The target was a bacterial N-formylglutamate amidohydrolase.

Target sequence: MNCVFHIPHASTVIPEEYLQHFLLNDEKLNEEILKMTDHYTDQLFEFDTITQKTLKFPVSRLLVDPERFVSDSEEVMSKVGMGCIYEKTHNGKSLKHGSKIRDELIRRYYQPHHERFTDMVDECLKLNSKCLIVDCHSFPKNPLPYELIQEPNRAEICIGTDGFHTPDWLSKHLVDDFRDSGFSVAINKPFSGSIVPTAHWQRKKEVSSVMIEIRRDLYMNEETGEKSDNFAMVKEVIFNAISNLT

Starting minibinder: GLTPEEYEKLLPKLEAQLVVLAQKLHDYVLEVAKNGPDTEEAKEKKRKYQRAQYELMGIVINLRQ

Structure prediction before any mutation:
Amino acid sequence: MNCVFHIPHASTVIPEEYLQHFLLNDEKLNEEILKMTDHYTDQLFEFDTITQKTLKFPVSRLLVDPERFVSDSEEVMSKVGMGCIYEKTHNGKSLKHGSKIRDELIRRYYQPHHERFTDMVDECLKLNSKCLIVDCHSFPKNPLPYELIQEPNRAEICIGTDGFHTPDWLSKHLVDDFRDSGFSVAINKPFSGSIVPTAHWQRKKEVSSVMIEIRRDLYMNEETGEKSDNFAMVKEVIFNAISNLT
Amino acid sequence: GLTPEEYEKLLPKLEAQLVVLAQKLHDYVLEVAKNGPDTEEAKEKKRKYQRAQYELMGIVINLRQ
């Protein structure tokens, strides 16, 4: 398999040494984790029958988000307190004071993650002359207050694309497969784009990238965080779509 | 493996899903017989049938756990 699976938001881990910087009690912090985590994406995109290279981010996005630009001036989400180091909750309340620990979090989690990501893509290119990045996410059925797009009635599957790194055949193939399985699909709605290491960004067409966003209510109860009885079915649908790419 | 309690929870779901699958197949076959397989209505009924198949597959997978 010439795929690298990128799983940036599945972890709920906040190391104890950083809890002192959070401004929420345990109950409210757990509520924020519930709303903001792409729960189970590390399991949904894990397949026994596929040799895959998977990179999982080890801590919660509430601590540091590997999919944000480090520079706040370049990151749109910084304006709502959700740049690389979050300071606001999904609904605009104070989450943490991040400035004192920002440099440490970037050195400890952000930089090693992106270095490993680049190394995995480079290894894939060396072995296969091409690499497909699958950026693995989930999203809530209903928009959260922080989100830029507030339109309701979201498609069940969202495919995110990049004009340079997502060939039309790739996005069309995924859209067709999910639709043929009976799921509604939108491209770049409500979330757009697909991640590529900066070393290859807009330079190497041999690096393909696509984001797959699964609506959370398909596979879990969003109020409790528990898997639903449909979890195995959703995983099988994802497996079918990914297997047909190879 | 599944506990006896887990089996008892899942078996009624399997039986109910078999009824759903049969209905979706019936709807699709009748649409094809009436208007052919290439209409948008036939394609939509095929998608609903395919989703019912995946939902059944998920129940079967859960029974094997």

Every structure and binding outcome here came from computed models of the complex, not from measurement.

## Mutant 1: Asn62→Arg

We began on the binder's second helix with Asn62→Arg. The asparagine had hydrogen-bonded to the backbone of target Asp229. For this mutant, we expected weaker binding than the starting design's, so the start remained our baseline. Arginine could not be placed reliably, and may have been too long to make that bond.

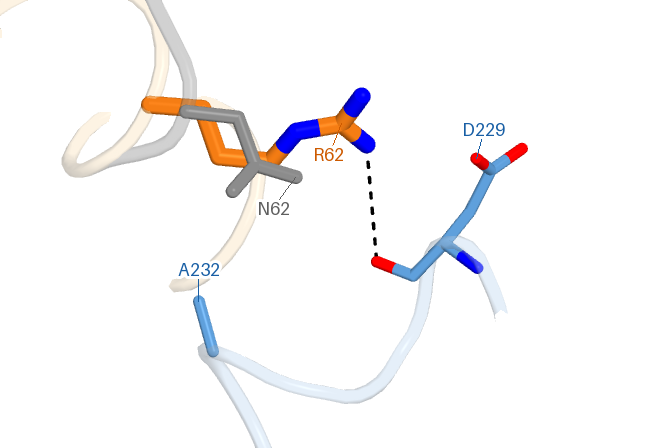
Asn62→Arg near target Asp229 and Ala232, with the old side chain gray, the new one orange and target residues blue. Dashes in these pictures mark polar contacts in a single prediction; some don't hold up in repeat predictions, and the text doesn't count them.

## Mutant 2: Asn62→His

Asn62→His replaced the same partner of the target's Asp229 backbone. Under this mutation, interaction was predicted to be disfavoured. No dependable arrangement emerged, but together the two substitutions suggested that asparagine's small amide suited this spot.

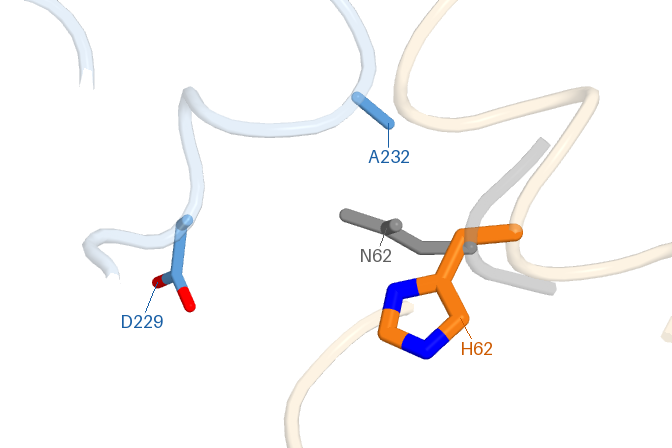
Asn62→His laid onto the baseline pose, beside target Asp229 and Ala232.

## Mutant 3: Tyr54→Ile

Next came Tyr54→Ile, also on helix 2. The tyrosine had rested against target Ser181, Met233, Glu236 and Val237 and hydrogen-bonded to Asn240. The mutation compromised predicted affinity. Isoleucine's contacts were uncertain, but a short, branched side chain probably could not cover the surface that the ring had.

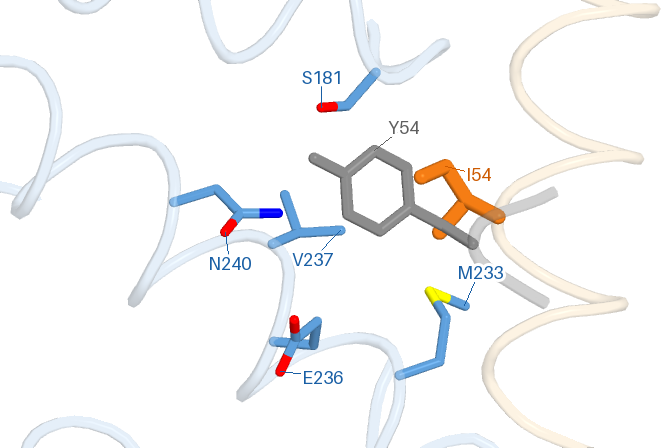
Tyr54→Ile among target Ser181, Met233, Glu236, Val237 and Asn240.

## Mutant 4: Ile61→Val

Ile61→Val trimmed a carbon from a helix 2 residue that leaned on target Ala232. We expected this mutant to bind more weakly than the baseline. The model left its placement unresolved; perhaps reaching a residue as small as alanine took isoleucine's full length.

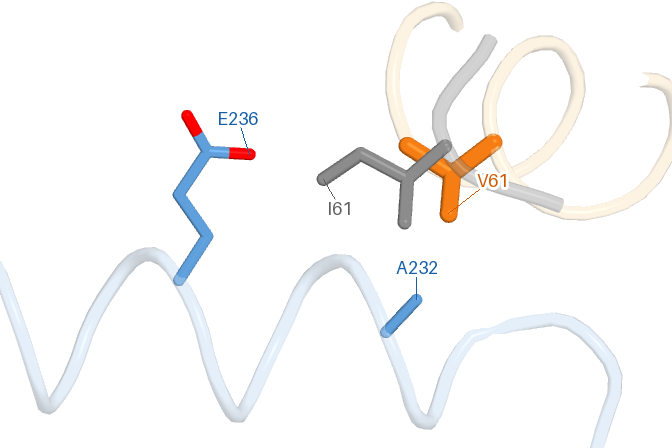
Ile61→Val beside target Ala232 and Glu236.

## Mutant 5: Glu41→Gln, Tyr54→Phe, Met57→Lys

Glu41→Gln, Tyr54→Phe and Met57→Lys arrived together on helix 2. Glu41 had no lasting target contact, Tyr54 covered the patch around target Met233, and Met57 only grazed target Glu236. With these mutations, the modelled interaction was favoured, and all three entered the baseline.

Gln41 still had no regular partner. Phe54 kept the patch, touching target Asn240 without the hydrogen bond. Lys57 lay against target Glu236 and formed a salt bridge with it, and binder Ile61 now reached that glutamate too. The charge pairing plausibly helped, but we could not credit any one mutation.

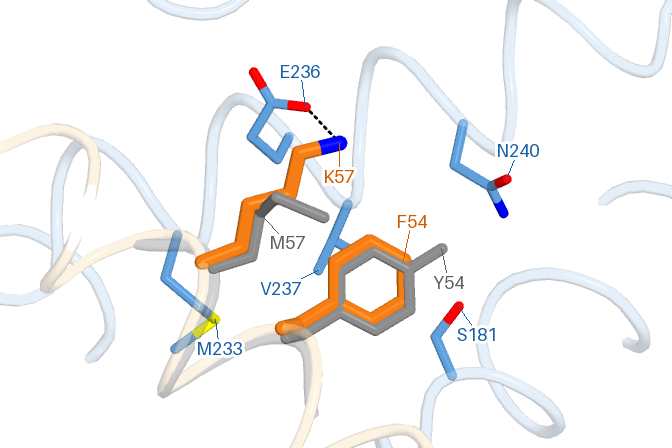
Tyr54→Phe and Met57→Lys with target Ser181, Met233, Glu236, Val237 and Asn240.

## Mutant 6: Phe54→Leu

Phe54→Leu removed the ring lying across target Ser181, Met233, Glu236, Val237 and Asn240. The mutation severely compromised predicted affinity, and no trustworthy pose remained. As with isoleucine, hydrophobicity alone seemed a poor substitute for a broad aromatic face.

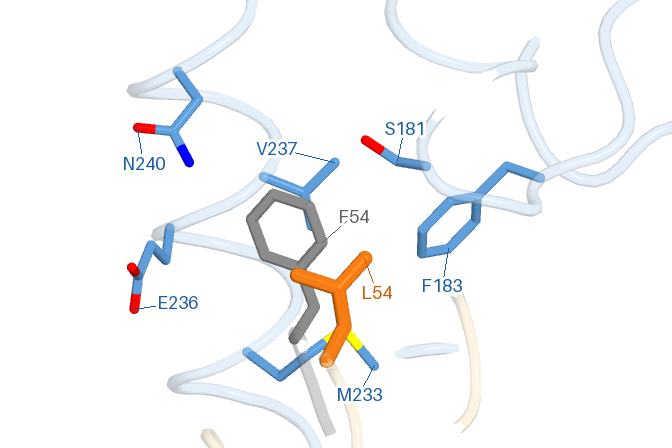
Phe54→Leu among target Ser181, Phe183, Met233, Glu236, Val237 and Asn240.

## Mutant 7: Gln50→Lys

Gln50→Lys put a positive charge on helix 2, where glutamine had touched target Ser181. For this mutant, we expected far weaker binding than the baseline's. The lysine could not be located with confidence, so contacts offered no explanation.

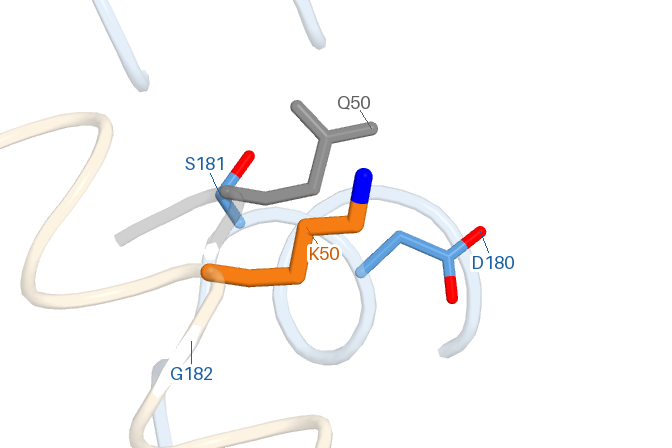
Gln50→Lys near target Asp180, Ser181 and Gly182.

## Mutant 8: Gln50→Met, Phe54→Tyr, Lys57→Met

Here Gln50→Met accompanied two reversions, Phe54→Tyr and Lys57→Met. The outgoing residues had met the target at Ser181, the Met233 patch and Glu236, respectively. Under this combination, interaction was predicted to be largely unaffected, and the baseline stayed.

Met50 still touched target Ser181, and Tyr54 regained its hydrogen bond to target Asn240. Neither Met57 nor Ile61 held on to target Glu236. The salt bridge therefore looked dispensable here, although the other mutations might have offset its loss.

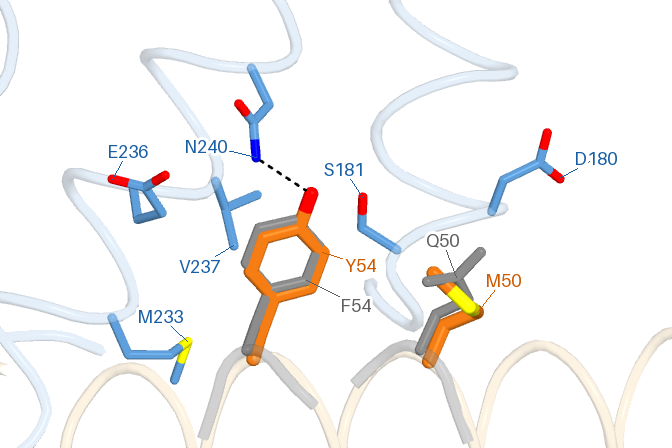
Phe54→Tyr and Gln50→Met with target Asp180, Ser181, Met233, Glu236, Val237 and Asn240.

## Mutant 9: Lys57→Gly

Lys57→Gly deleted the side chain paired with target Glu236. The mutation sharply reduced computed affinity and left the complex poorly defined. Since methionine had been tolerated, lost charge was probably not the whole story: glycine also offers nothing to pack with and tends to destabilise helices.

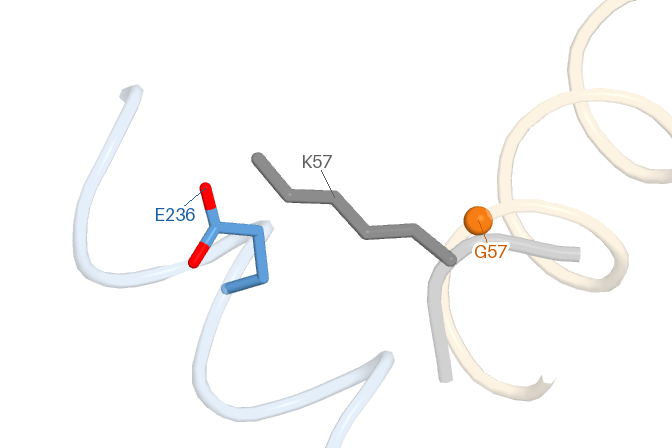
Lys57→Gly opposite target Glu236.

## Mutant 10: Lys9→Arg

Over on helix 1, Lys9→Arg replaced a lysine with no consistent target contact. For this mutant, we expected stronger binding than the baseline's, and it was carried forward. Arg9 formed a salt bridge with target Asp229, the loop residue that binder Lys13 also engaged. Arginine's longer reach and broad charged tip likely made that pairing easier.

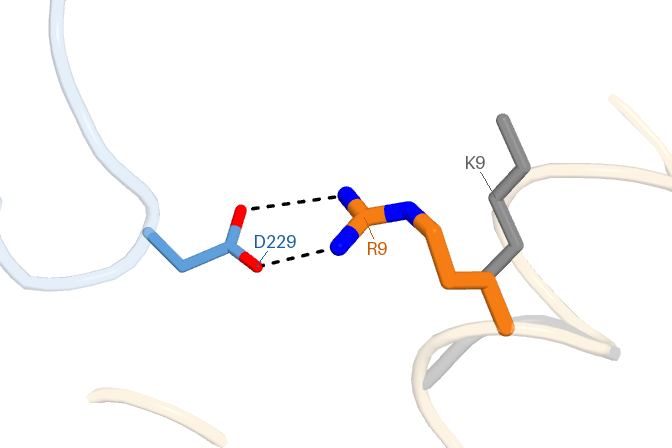
Lys9→Arg beside target Asp229.

## Mutant 11: Gln50→Glu

Gln50→Glu turned the amide resting on target Ser181 into an acid. Under this mutation, the modelled interaction was strongly disfavoured. Repulsion from nearby target Asp180 was one possible cause, though without a reliable structure that remained a guess.

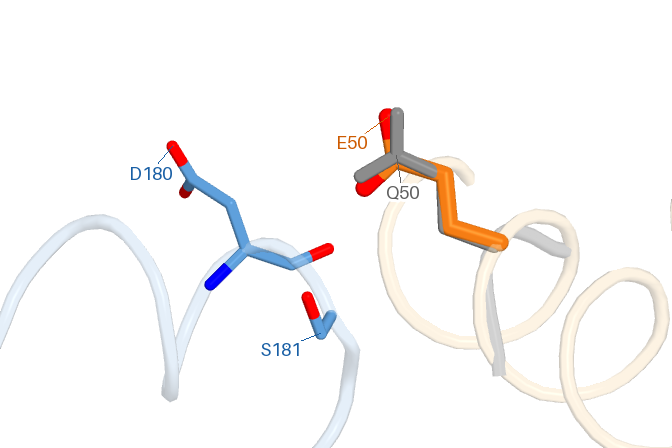
Gln50→Glu laid onto the baseline pose, near target Asp180 and Ser181.

## Mutant 12: Glu55→Tyr

Glu55→Tyr placed a ring on helix 2, where glutamate had lain against target Met233. The mutation cost a great deal of predicted affinity. Yet Tyr55 touched the same methionine, so the contacts did not account for the drop.

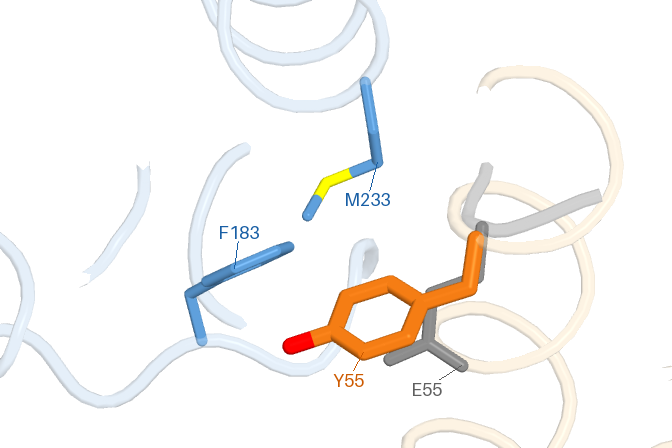
Glu55→Tyr beside target Phe183 and Met233.

## Mutant 13: Gln50→Glu, Phe54→Asn, Glu55→Leu

Gln50→Glu, Phe54→Asn and Glu55→Leu changed residues that together covered target Ser181, Met233 and the adjoining helix surface. We expected this mutant to bind much more weakly than the baseline. None of the new side chains had a dependable position. Glu50 had already been damaging alone and losing the ring probably hurt too, while leucine's effect could not be separated out.

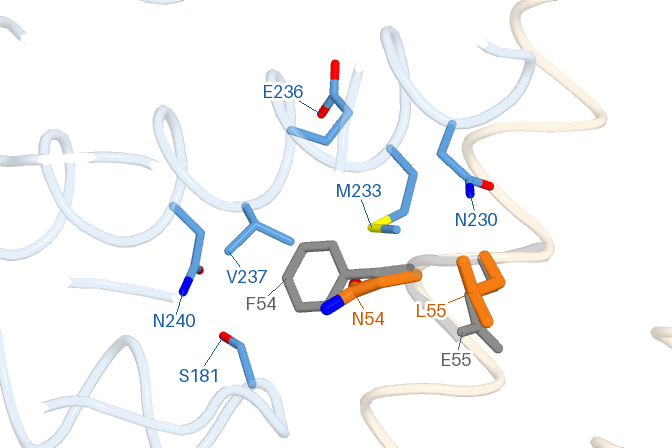
Phe54→Asn and Glu55→Leu laid onto the baseline pose, with target Ser181, Asn230, Met233, Glu236, Val237 and Asn240.

## Mutant 14: Arg47→His, Glu55→Leu, Lys57→Arg

Then came Arg47→His, Glu55→Leu and Lys57→Arg, all on helix 2. Arg47 had leaned on target Arg179 and Asp180, Glu55 on target Met233, and Lys57 had paired with target Glu236. Under these mutations, interaction was predicted to be heavily disfavoured. The binder's placement was uncertain. Histidine may have lacked arginine's reach, but any of the three could have been responsible.

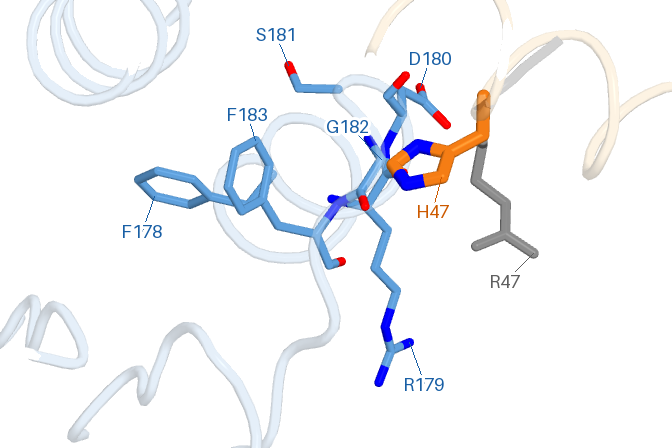
Arg47→His laid onto the baseline pose, beside target residues Phe178 through Phe183.

## Mutant 15: Phe54→Tyr

Phe54→Tyr, this time alone, added a hydroxyl to the ring on the target's Met233 patch. The mutation spared predicted affinity, and the baseline kept phenylalanine. Tyr54 covered the same surface and hydrogen-bonded to target Asn240. We inferred that the ring mattered and the hydroxyl added little.

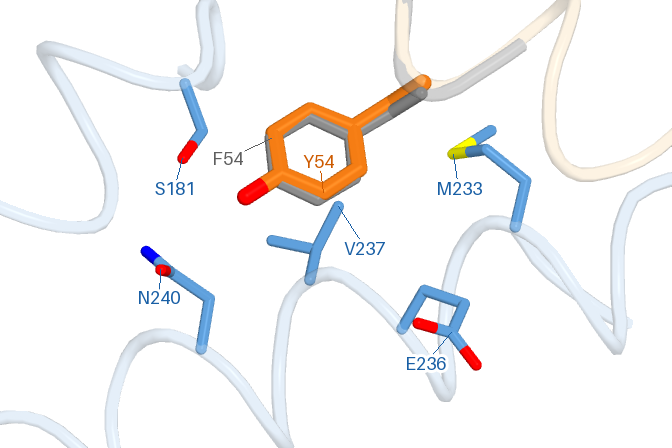
Phe54→Tyr among target Ser181, Met233, Glu236, Val237 and Asn240.

## Mutant 16: Arg64→Gln

Arg64→Gln removed a charge near the end of helix 2, where arginine had no persistent target partner. For this mutant, we expected stronger binding, and it became the baseline. Gln64 had no such partner either, so direct contacts did not explain the gain.

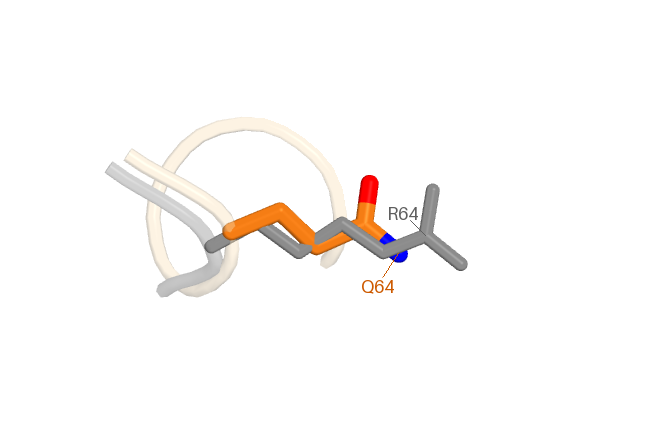
Arg64→Gln, with no target residue close enough to draw.

## Mutant 17: Gln50→Lys

Gln50→Lys again replaced the glutamine against target Ser181, now in a binder carrying Arg9 and Gln64. Under this mutation, the modelled interaction was essentially unaffected, and glutamine stayed. Lys50 kept the contact with target Ser181. A mutation that had been very costly was now tolerated, perhaps because the intervening changes had steadied the complex.

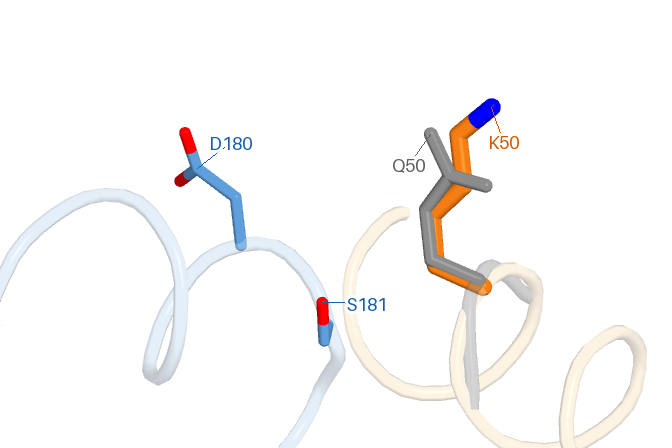
Gln50→Lys near target Asp180 and Ser181.

## What the predictions favoured

The best design was mutant 16, predicted to bind far better than the start. It carried Lys9→Arg, Glu41→Gln, Tyr54→Phe, Met57→Lys and Arg64→Gln, and its interface was modelled with confidence.

Final minibinder: GLTPEEYERLLPKLEAQLVVLAQKLHDYVLEVAKNGPDTEQAKEKKRKYQRAQFELKGIVINLQQ

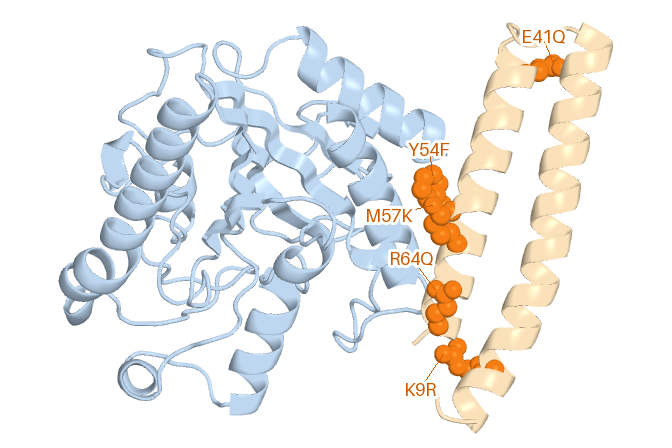
The final complex, with the target pale blue, the binder pale orange and side chains that differ from the start as orange spheres.

So what did this target want? The predictions favoured an aromatic ring, phenylalanine or tyrosine, at binder position 54, spanning target Ser181 and the helix face from Met233 to Asn240. Around it, positive binder residues met the target's acids: Arg9 and Lys13 at Asp229, Arg51 at Glu156, and Lys57 at Glu236. Arg51 also hydrogen-bonded to the target backbone at Ser181 and Gly182, though neither it nor Lys13 was ever varied.

Elsewhere on the binder, the models preferred isoleucine's full length at 61, asparagine's small amide at 62 and glutamine over arginine at 64, and they gave no reason to replace Arg47 or Glu55. Glutamine was the safe choice at 50, where methionine passed in combination and lysine depended on the background. The predictions argued against a non-aromatic residue at 54, glutamate at 50, tyrosine at 55 and glycine at 57.